# Designing a minibinder against a DUF222 protein

The binder covers a mostly helical face of a DUF222 domain-containing protein from Mycobacteriales. Small and hydrophobic side chains fill the middle of this surface, and charged ones line its edges. Every structure and every change in binding here is computed, not measured.

Target sequence: MNEIPAELRGDLRRLIESEELGESFFGAAAARSQDEARVKAWDALHRLEFQTNIGVRRFVETVGAGVTTTNRLAETAGTVGGTAMLLLPWRAQMTSVRLGTHRYLPAFRRLAAGFAGTEHQEFFDYVVAHELAIIDFTERTLFDERSPLDAVHRLLDRPVPQND

Starting binder, 87 residues: MKLEELYKILEDVDNPDSYVVAVVYAAIKKIRDKIFGKDGSSISDEEAEKLFKKLVDSLLEFFEAVFDDDDDEEIQKTLSKLLKALS

Predicted structure:
């Protein structure tokens, strides 16, 4: 399969841009947060986005020459947003991440459905899982549940799926 | 992070789309001041939560328009909605 279905090209662009935004967002938050436990949480999210973004770049290289995986606007907006969000109370920070992640989840589910049964299935299932792990982290944090990073750490313990 | 530090980051942006960065900064600052600052302490928790979700949703809608390469009319529509929500 050397072409992306036309109906999924917009969803792929959204994935590329949201992952670059997320990597910069969580990286900036980790670099500037002053609470040690919060730095660890932001760093775990940053590492998950970084790892997922490696998979996104590999997928794009495999299926579509000419699709750029760099978006300077998303990178800059992520850095500014992740930094400025630290002006808010912790619970508002968690709510913002939860809302933003939920907003992009449908595009990721459409991609996973579109590539189901192909050699890319495991990667897009991973993409969906990583969004769900971030949501799970924010929900567990907001509801004072134990081990809020467990889903994130489970994904970090495994290499990003690839069809090599 | 201090507001002055964020503003210096914005000054270093040499990108024609730097208005997006300015909108992010302004929106987050307004959310902090309106909902979580001294002025926000007088509204109920329910009112604060509803307003906060509305403002964040409007900001995310603006991002989607910009990132999806929507035309200028759609981007201006979402920006106008966000600015109205921030006022």
């Amino acid at each position: 399969m050397n072409e992306i279905p036309a109906e999924l090209r917009g969803d792929l662009r959204r994935l590329i841009e949201s992952e670059e935004l997320g990597e910069s967002f969580f990286g900036a938050a980790a670099a500037r947060s002053q609470d040690e436990a919060r730095v660890k949480a932001w760093d775990a999210l940053h590492r998950l986005e970084f790892q997922t973004n490696i998979g996104v770049r590999r997928f794009v290289e495999t299926v579509g020459a000419g699709v750029t995986t760099t978006n300077r606007l998303a990178e800059t907006a992520g850095t500014v947003g992740g930094t400025a969000m630290l002006l808010l109370p912790w619970r508002a920070q968690m709510t913002s991440v939860r809302l933003g992640t939920h907003r992009y989840l449908p595009a990721f589910r459409r991609l996973a459905a579109g590539f189901a049964g192909t050699e890319h299935q495991e990667f897009f299932d991973y993409v969906v899982a990583h969004e769900l792990a971030i949501i799970d982290f924010t929900e567990r944090t907001l509801f004072d549940e134990r081990s809020p990073l467990d889903a994130v750490h489970r994904l970090l313990d495994r290499p990003v799926p690839q069809n090599d | 992070m201090k507001l002055e530090e964020l503003y210096k980051i914005l000054e270093d942006v040499d990108n024609p789309d730097s208005y997006v960065v300015a909108v992010v900064y302004a929106a987050i600052k307004k959310i902090r001041d309106k909902i979580f600052g001294k002025d926000g302490s007088s509204i109920s928790d329910e009112e604060a939560e509803k307003l906060f979700k509305k403002l964040v949703d409007s900001l995310l809608e603006f991002f989607e328009a910009v990132f999806d390469d929507d035309d200028d009319e759609e981007i201006q529509k979402t920006l106008s909605k966000l600015l109205k929500a921030l006022s």

Each design makes a few swaps in the best design so far, initially the starting binder. Swapped residues are always the binder's, and the residues they touch are the target's.

## 1. D17I + I31Y

Problem: In helix 2, Asp17 grazes Leu73 and Ile31 grazes Leu88. Is D17I + I31Y predicted to make this a weaker binder?

Solution: Yes, weaker. The model cannot place it reliably on the target, so no contacts show which swap is responsible.

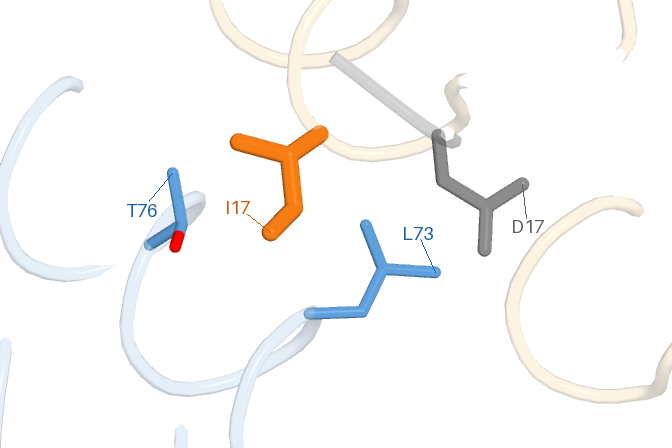
D17I beside target Leu73 and Thr76, with the old side chain gray, the new one orange and target residues blue. Here and below, any dashes link polar atoms that lie close in one sampled model; only those that persist from model to model count as bonds in the text.

## 2. L6R + D57N + D69E

Problem: Leu6 in helix 1 and Asp69 in a loop have no stable partners, while Asp57 in helix 3 forms a salt bridge with Arg103. Should L6R + D57N + D69E bind more tightly or more loosely?

Solution: Neither; predicted binding is about the same, and the swaps are dropped. Arg6 brushes Thr83, Glu69 stays free and neutral Asn57 only skims Arg103, suggesting that this salt bridge is dispensable.

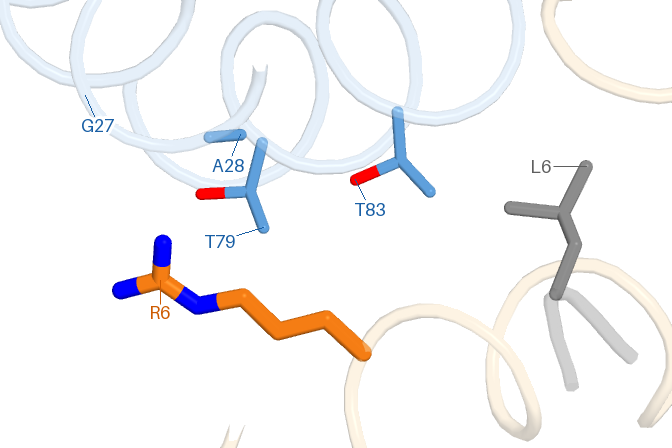
L6R near target Thr79 and Thr83, with the old binder laid onto the new pose.

## 3. M1W + N15Y + I31W

Problem: Loop residues Met1 and Asn15 make no lasting contact, and Ile31 grazes Leu88. Does M1W + N15Y + I31W weaken predicted binding?

Solution: Yes, it does. With three new aromatic side chains, no dependable pose emerges, and the cause stays unclear.

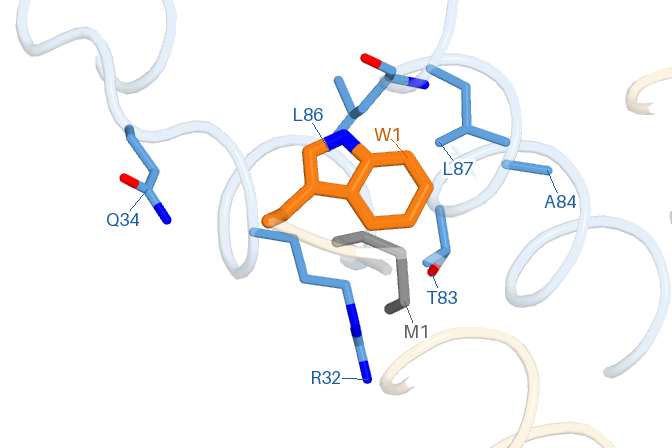
M1W with target Arg32, Leu86 and Leu87.

## 4. D17R + F52W

Problem: Asp17 lightly touches Leu73, and Phe52 in helix 3 rests on Ala92 and Thr95. Does D17R + F52W leave a weaker binder in the model?

Solution: Yes, a weaker one, with an uncertain placement. Tryptophan may crowd the target helix, but the charge reversal at 17 could equally be responsible.

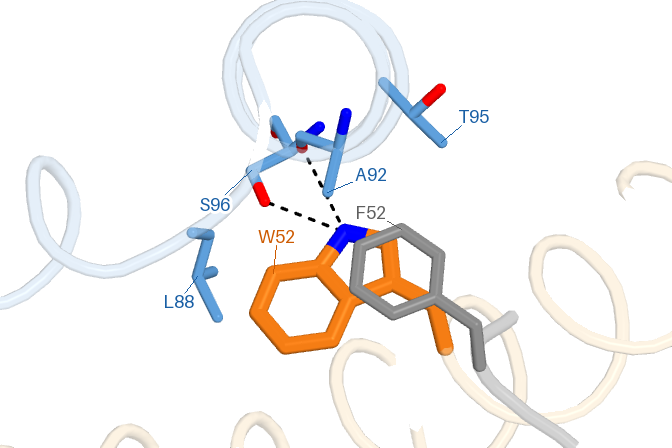
F52W with target Ala92, Thr95 and Ser96.

## 5. I31W + R32H + F52M

Problem: Ile31 grazes Leu88, its neighbor Arg32 lies against Leu87 and Leu88, and Phe52 covers Ala92 and Thr95. Is I31W + R32H + F52M expected to bind more tightly or more loosely?

Solution: Neither; it is expected to bind about as well and is set aside. Trp31 reaches Leu88 and Ala92, His32 loosens its hold on both leucines, and Met52 shifts to Ser96 and Leu99. Gains and losses may cancel. Tryptophan can apparently fit at 31, so it need not explain design 3.

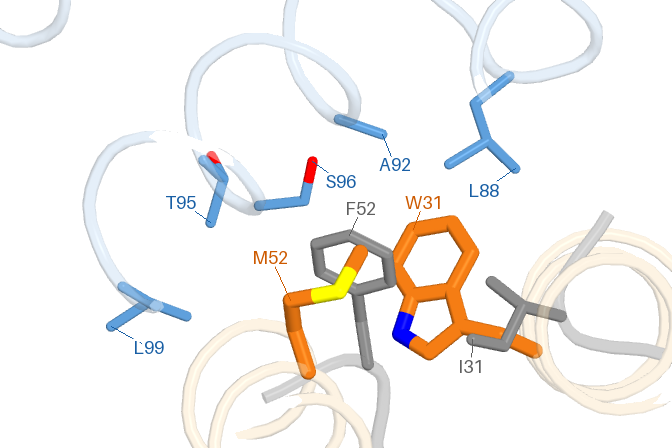
F52M and I31W with target Leu88, Ala92, Ser96 and Leu99.

## 6. N15D + D57Q + L60N

Problem: Asn15 has no partner, Asp57 pairs with Arg103, and Leu60 in helix 3 sits on Gly100 and Arg103. Does N15D + D57Q + L60N weaken computed binding?

Solution: Yes, it does, and no reliable complex is found. Design 2 tolerates a neutral residue at 57, so one plausible cause is the cost of burying polar Asn60.

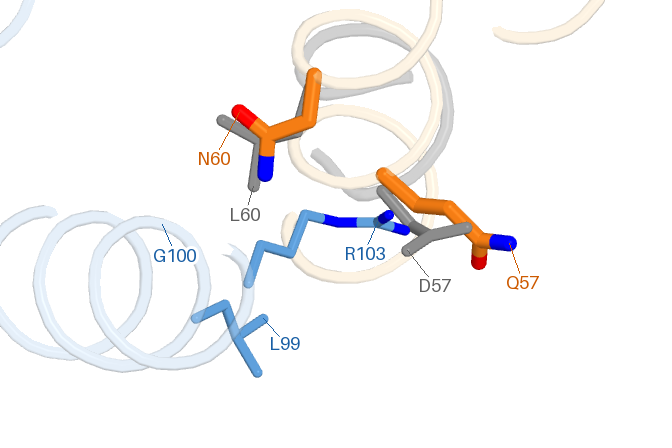
L60N and D57Q with target Leu99, Gly100 and Arg103.

## 7. F52Y + F63Y + D69L

Problem: Phe52 covers Ala92 and Thr95, Phe63 in helix 3 meets Ala77, and Asp69 is free. Is F52Y + F63Y + D69L predicted to make a weaker binder?

Solution: No, predicted binding is essentially unchanged, and the starting binder stays. Tyr52 keeps both partners, and Leu69 finds none. Tyr63 moves to Glu17, Leu21 and Ala74, while the binder's Phe67 loses Leu21 and Leu73, so the rings seem merely to trade territory.

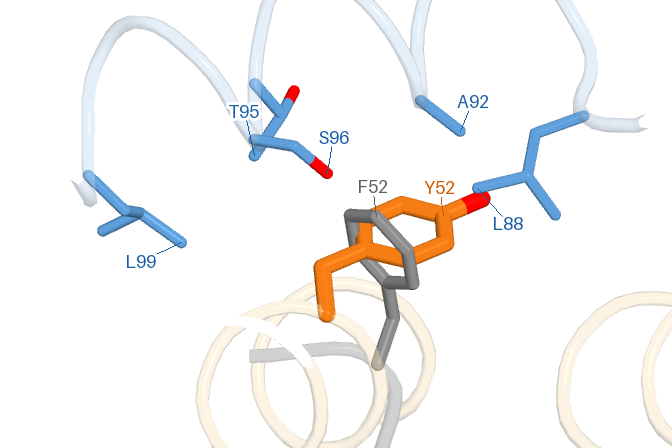
F52Y with target Ala92 and Thr95.

## 8. F52Y + L60D + F67S

Problem: Phe52 contacts Ala92 and Thr95, Leu60 contacts Gly100 and Arg103, and Phe67 in helix 3 spans Leu21, Leu73 and Ala74. Should F52Y + L60D + F67S bind more tightly or more loosely?

Solution: More loosely, the model predicts, without settling on a pose. Design 7 accommodates Tyr52, so the likelier cause is replacing two hydrophobic contacts with polar side chains.

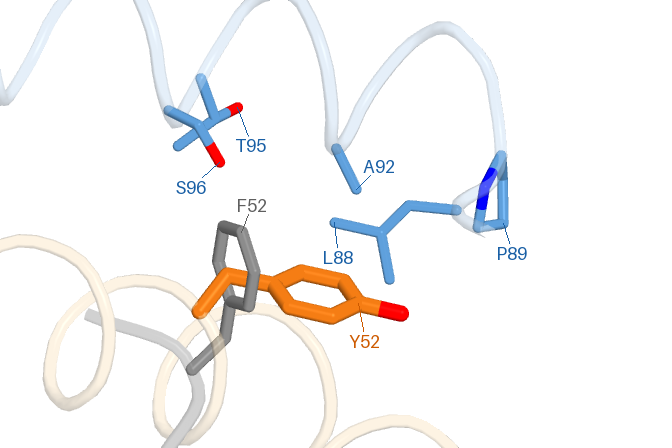
F52Y near target Ala92 and Thr95, with the variant laid onto the earlier design's pose.

## 9. M1S + K53R + D68N

Problem: Met1 is free. In helix 3, Lys53 leans on Leu99, and Asp68 forms a salt bridge with Arg14 close to the like-charged Glu17. Does M1S + K53R + D68N weaken predicted binding?

Solution: Yes, it does, and the pose is uncertain. Removing the charge at 68 may cost more attraction than it relieves repulsion, though the swaps are not tested separately.

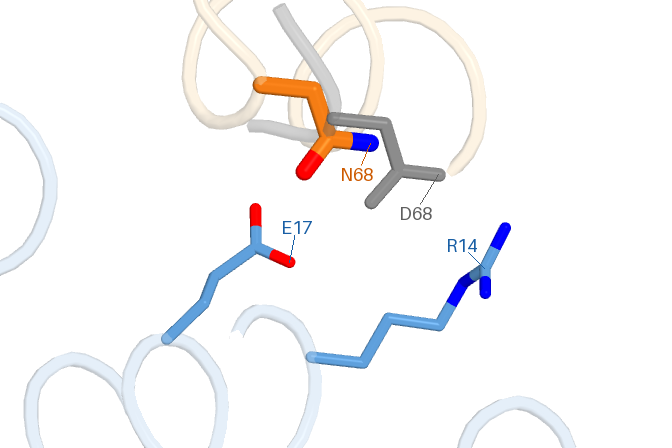
D68N with target Arg14 and Glu17.

## 10. L60A + F67M

Problem: Leu60 sits on Gly100 and Arg103, and Phe67 on Leu21, Leu73 and Ala74. Does L60A + F67M make the modelled binder weaker?

Solution: No, predicted binding barely moves, and neither swap is kept. Ala60 retains Arg103, and Met67 retains Leu73 and Ala74. Comparison with design 8 suggests that these sites accept shrinkage more readily than polarity.

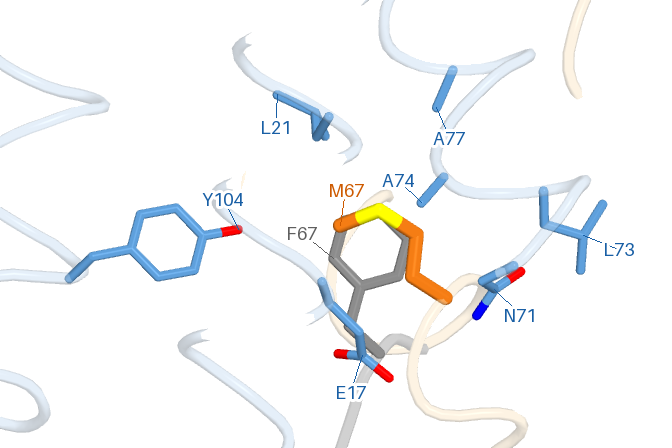
F67M with target Leu21, Leu73 and Ala74.

## 11. D45N + A48L + L60F

Problem: Asp45 and Ala48, early in helix 3, have no regular partners, and Leu60 touches Gly100 and Arg103. Is D45N + A48L + L60F expected to bind more tightly or more loosely?

Solution: Far more tightly, by prediction, and it becomes the best design so far. Asn45 hydrogen-bonds to Arg91 and the backbone of Leu142, Leu48 lies along Arg91, and Phe60 extends to Tyr104. The binder's Ile43 also gains a backbone hydrogen bond to Arg91. A new anchor there and a flat ring over tiny Gly100 could both help, but no swap can be credited alone.

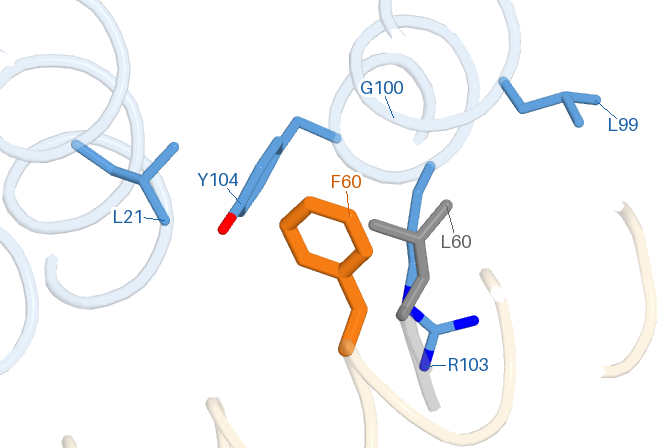
L60F with target Gly100, Arg103 and Tyr104.

## 12. V20L + E64Y

Problem: Val20 in helix 2 touches Leu73, Thr76 and Ala77. Glu64 in helix 3 lies against Arg14 and forms a salt bridge with Arg103. Does V20L + E64Y weaken predicted binding?

Solution: No, it looks unaffected, and design 11 stays. Leu20 keeps only Ala77. Tyr64 rests on Arg14 and Tyr104, perhaps making up for the lost salt bridge.

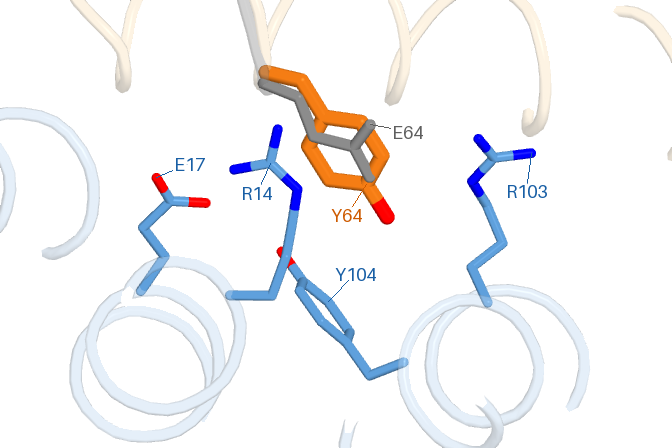
E64Y with target Arg14, Arg103 and Tyr104.

## 13. F63I + V66W

Problem: Phe63 meets Ala77, and Val66, a turn further on, brushes Leu73. Is F63I + V66W predicted to make a weaker binder?

Solution: Yes, weaker. Ile63 loses steady contact, and Trp66 still only brushes Leu73. Isoleucine probably lacks the reach of an aromatic ring, and the bulk at 66 adds no packing in return.

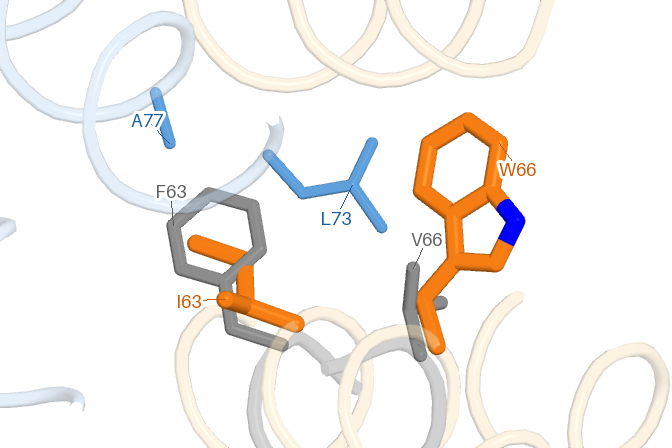
F63I and V66W with target Leu73 and Ala77.

## 14. R32K + G40L

Problem: Arg32 now only skims Leu87 and Leu88, and Gly40, in the loop between helices 2 and 3, grazes Arg91. Should R32K + G40L bind more tightly or more loosely?

Solution: Much more tightly, the model predicts, so both swaps are carried forward. Lys32 settles against Leu88, while Leu40 covers Pro89 and makes a backbone hydrogen bond to Arg91. Replacing glycine may also steady the loop, though the two swaps' shares are unknown.

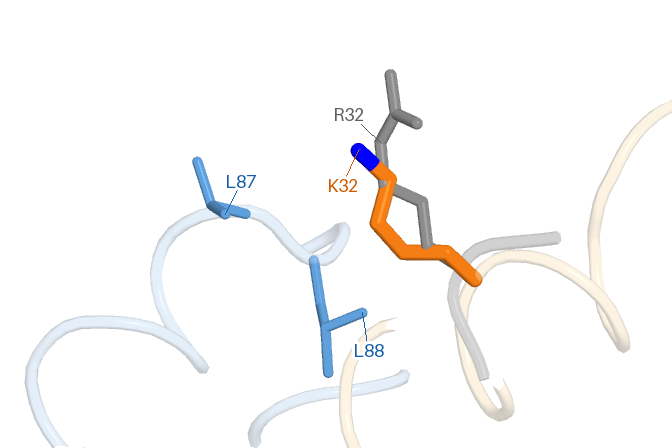
R32K with target Leu87 and Leu88.

## 15. V20T + I28L

Problem: Val20 touches Thr76 and Ala77, and Ile28 in helix 2 nestles among Ala84, Met85 and Leu88. Does V20T + I28L weaken computed binding?

Solution: Yes, by a large margin. Thr20 keeps its partners, but Leu28 and the binder's Lys32 both lose Leu88. Leucine's different branching may unseat helix 2, and threonine's hydroxyl may be costly to bury.

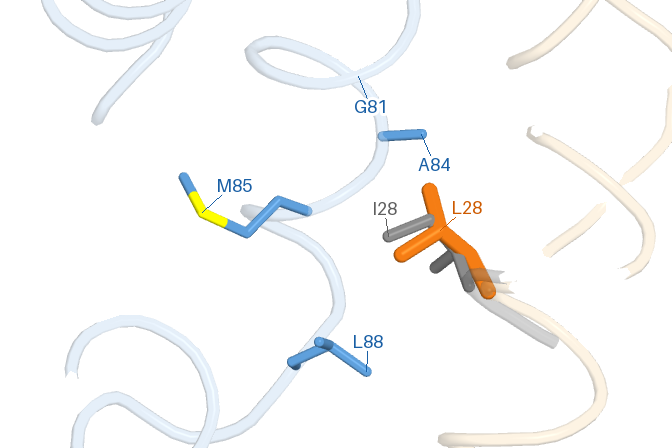
I28L with target Ala84, Met85 and Leu88.

## 16. I43M + E64I

Problem: Loop residue Ile43 makes a backbone hydrogen bond to Arg91, and Glu64 contacts Arg14 and pairs with Arg103. Does I43M + E64I leave a weaker binder in the model?

Solution: Yes, a weaker one. Met43 preserves the backbone bond, and Ile64 retains only Arg14. Unlike tyrosine in design 12, isoleucine gains nothing for the lost salt bridge, which may explain the difference.

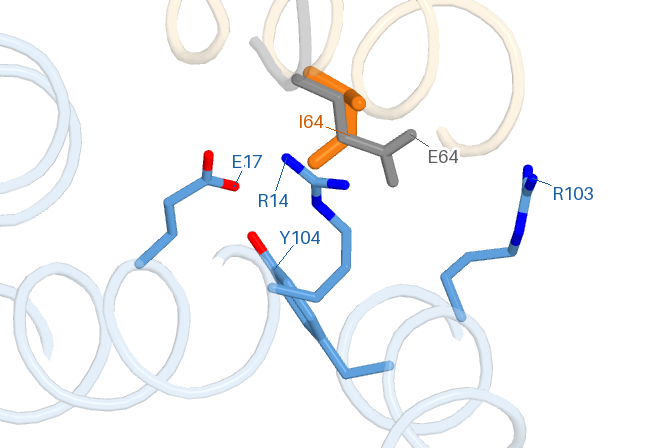
E64I with target Arg14, Arg103 and Tyr104.

## 17. D17P + F52V

Problem: Asp17 lightly touches Leu73 and Thr76, and Phe52 rests on Ala92 and Thr95. Is D17P + F52V expected to bind more tightly or more loosely?

Solution: More loosely, by prediction. Pro17 presses on Leu73 and Thr76, but Val52 only skims Thr95 and Leu99. Valine is probably too short here, although proline could also disturb helix 2.

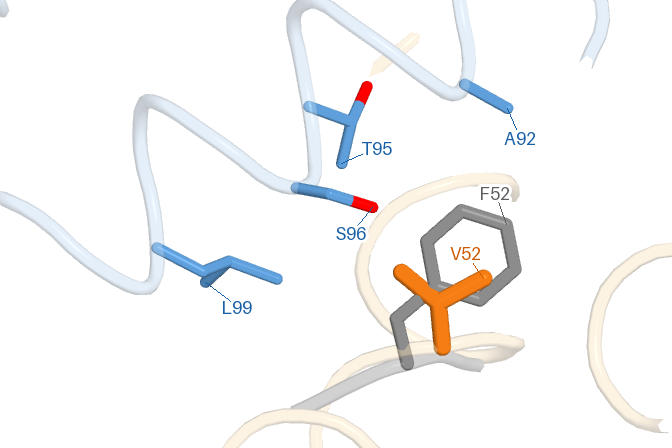
F52V with target Ala92, Thr95 and Leu99.

## What this target wants

The best overall is design 14, which carries R32K + G40L + D45N + A48L + L60F. It is predicted to bind far better than the starting binder, with a confidently modelled interface.

Final binder: MKLEELYKILEDVDNPDSYVVAVVYAAIKKIKDKIFGKDLSSISNEELEKLFKKLVDSLFEFFEAVFDDDDDEEIQKTLSKLLKALS

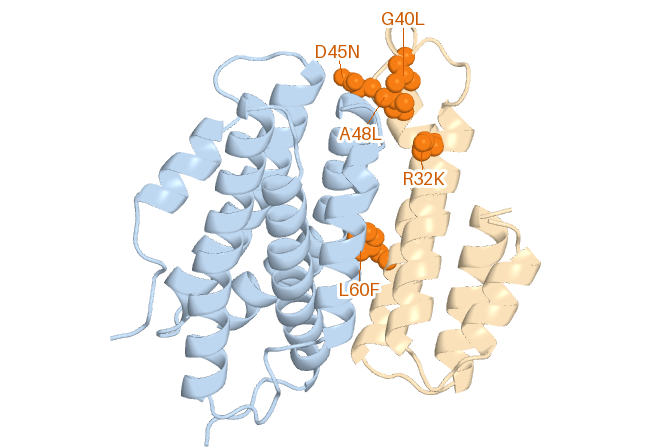
The final complex, with the target pale blue, the binder pale orange and the changed side chains as orange spheres.

The predictions favor two helices of closely fitting, mostly hydrophobic side chains, although no swap is tested alone. On binder helix 2, Val20, Val24 and Ile28 follow the target from Thr76 to Leu88. On helix 3, aromatic rings at 52, 60, 63 and 67 cover the target's small Ala92, Gly100, Ala77 and Ala74.

Both large predicted gains add contacts around the target's Arg91, through the binder's Leu40, Asn45 and Leu48 and the backbone of Ile43. At the other end, the predictions favor keeping the binder's Glu64 and Asp68 against target arginines, with tyrosine apparently acceptable at 64.

They argue against polar side chains at binder positions 60 and 67, short branched ones at 52, 63 and 64, and even conservative swaps made together at 20 and 28.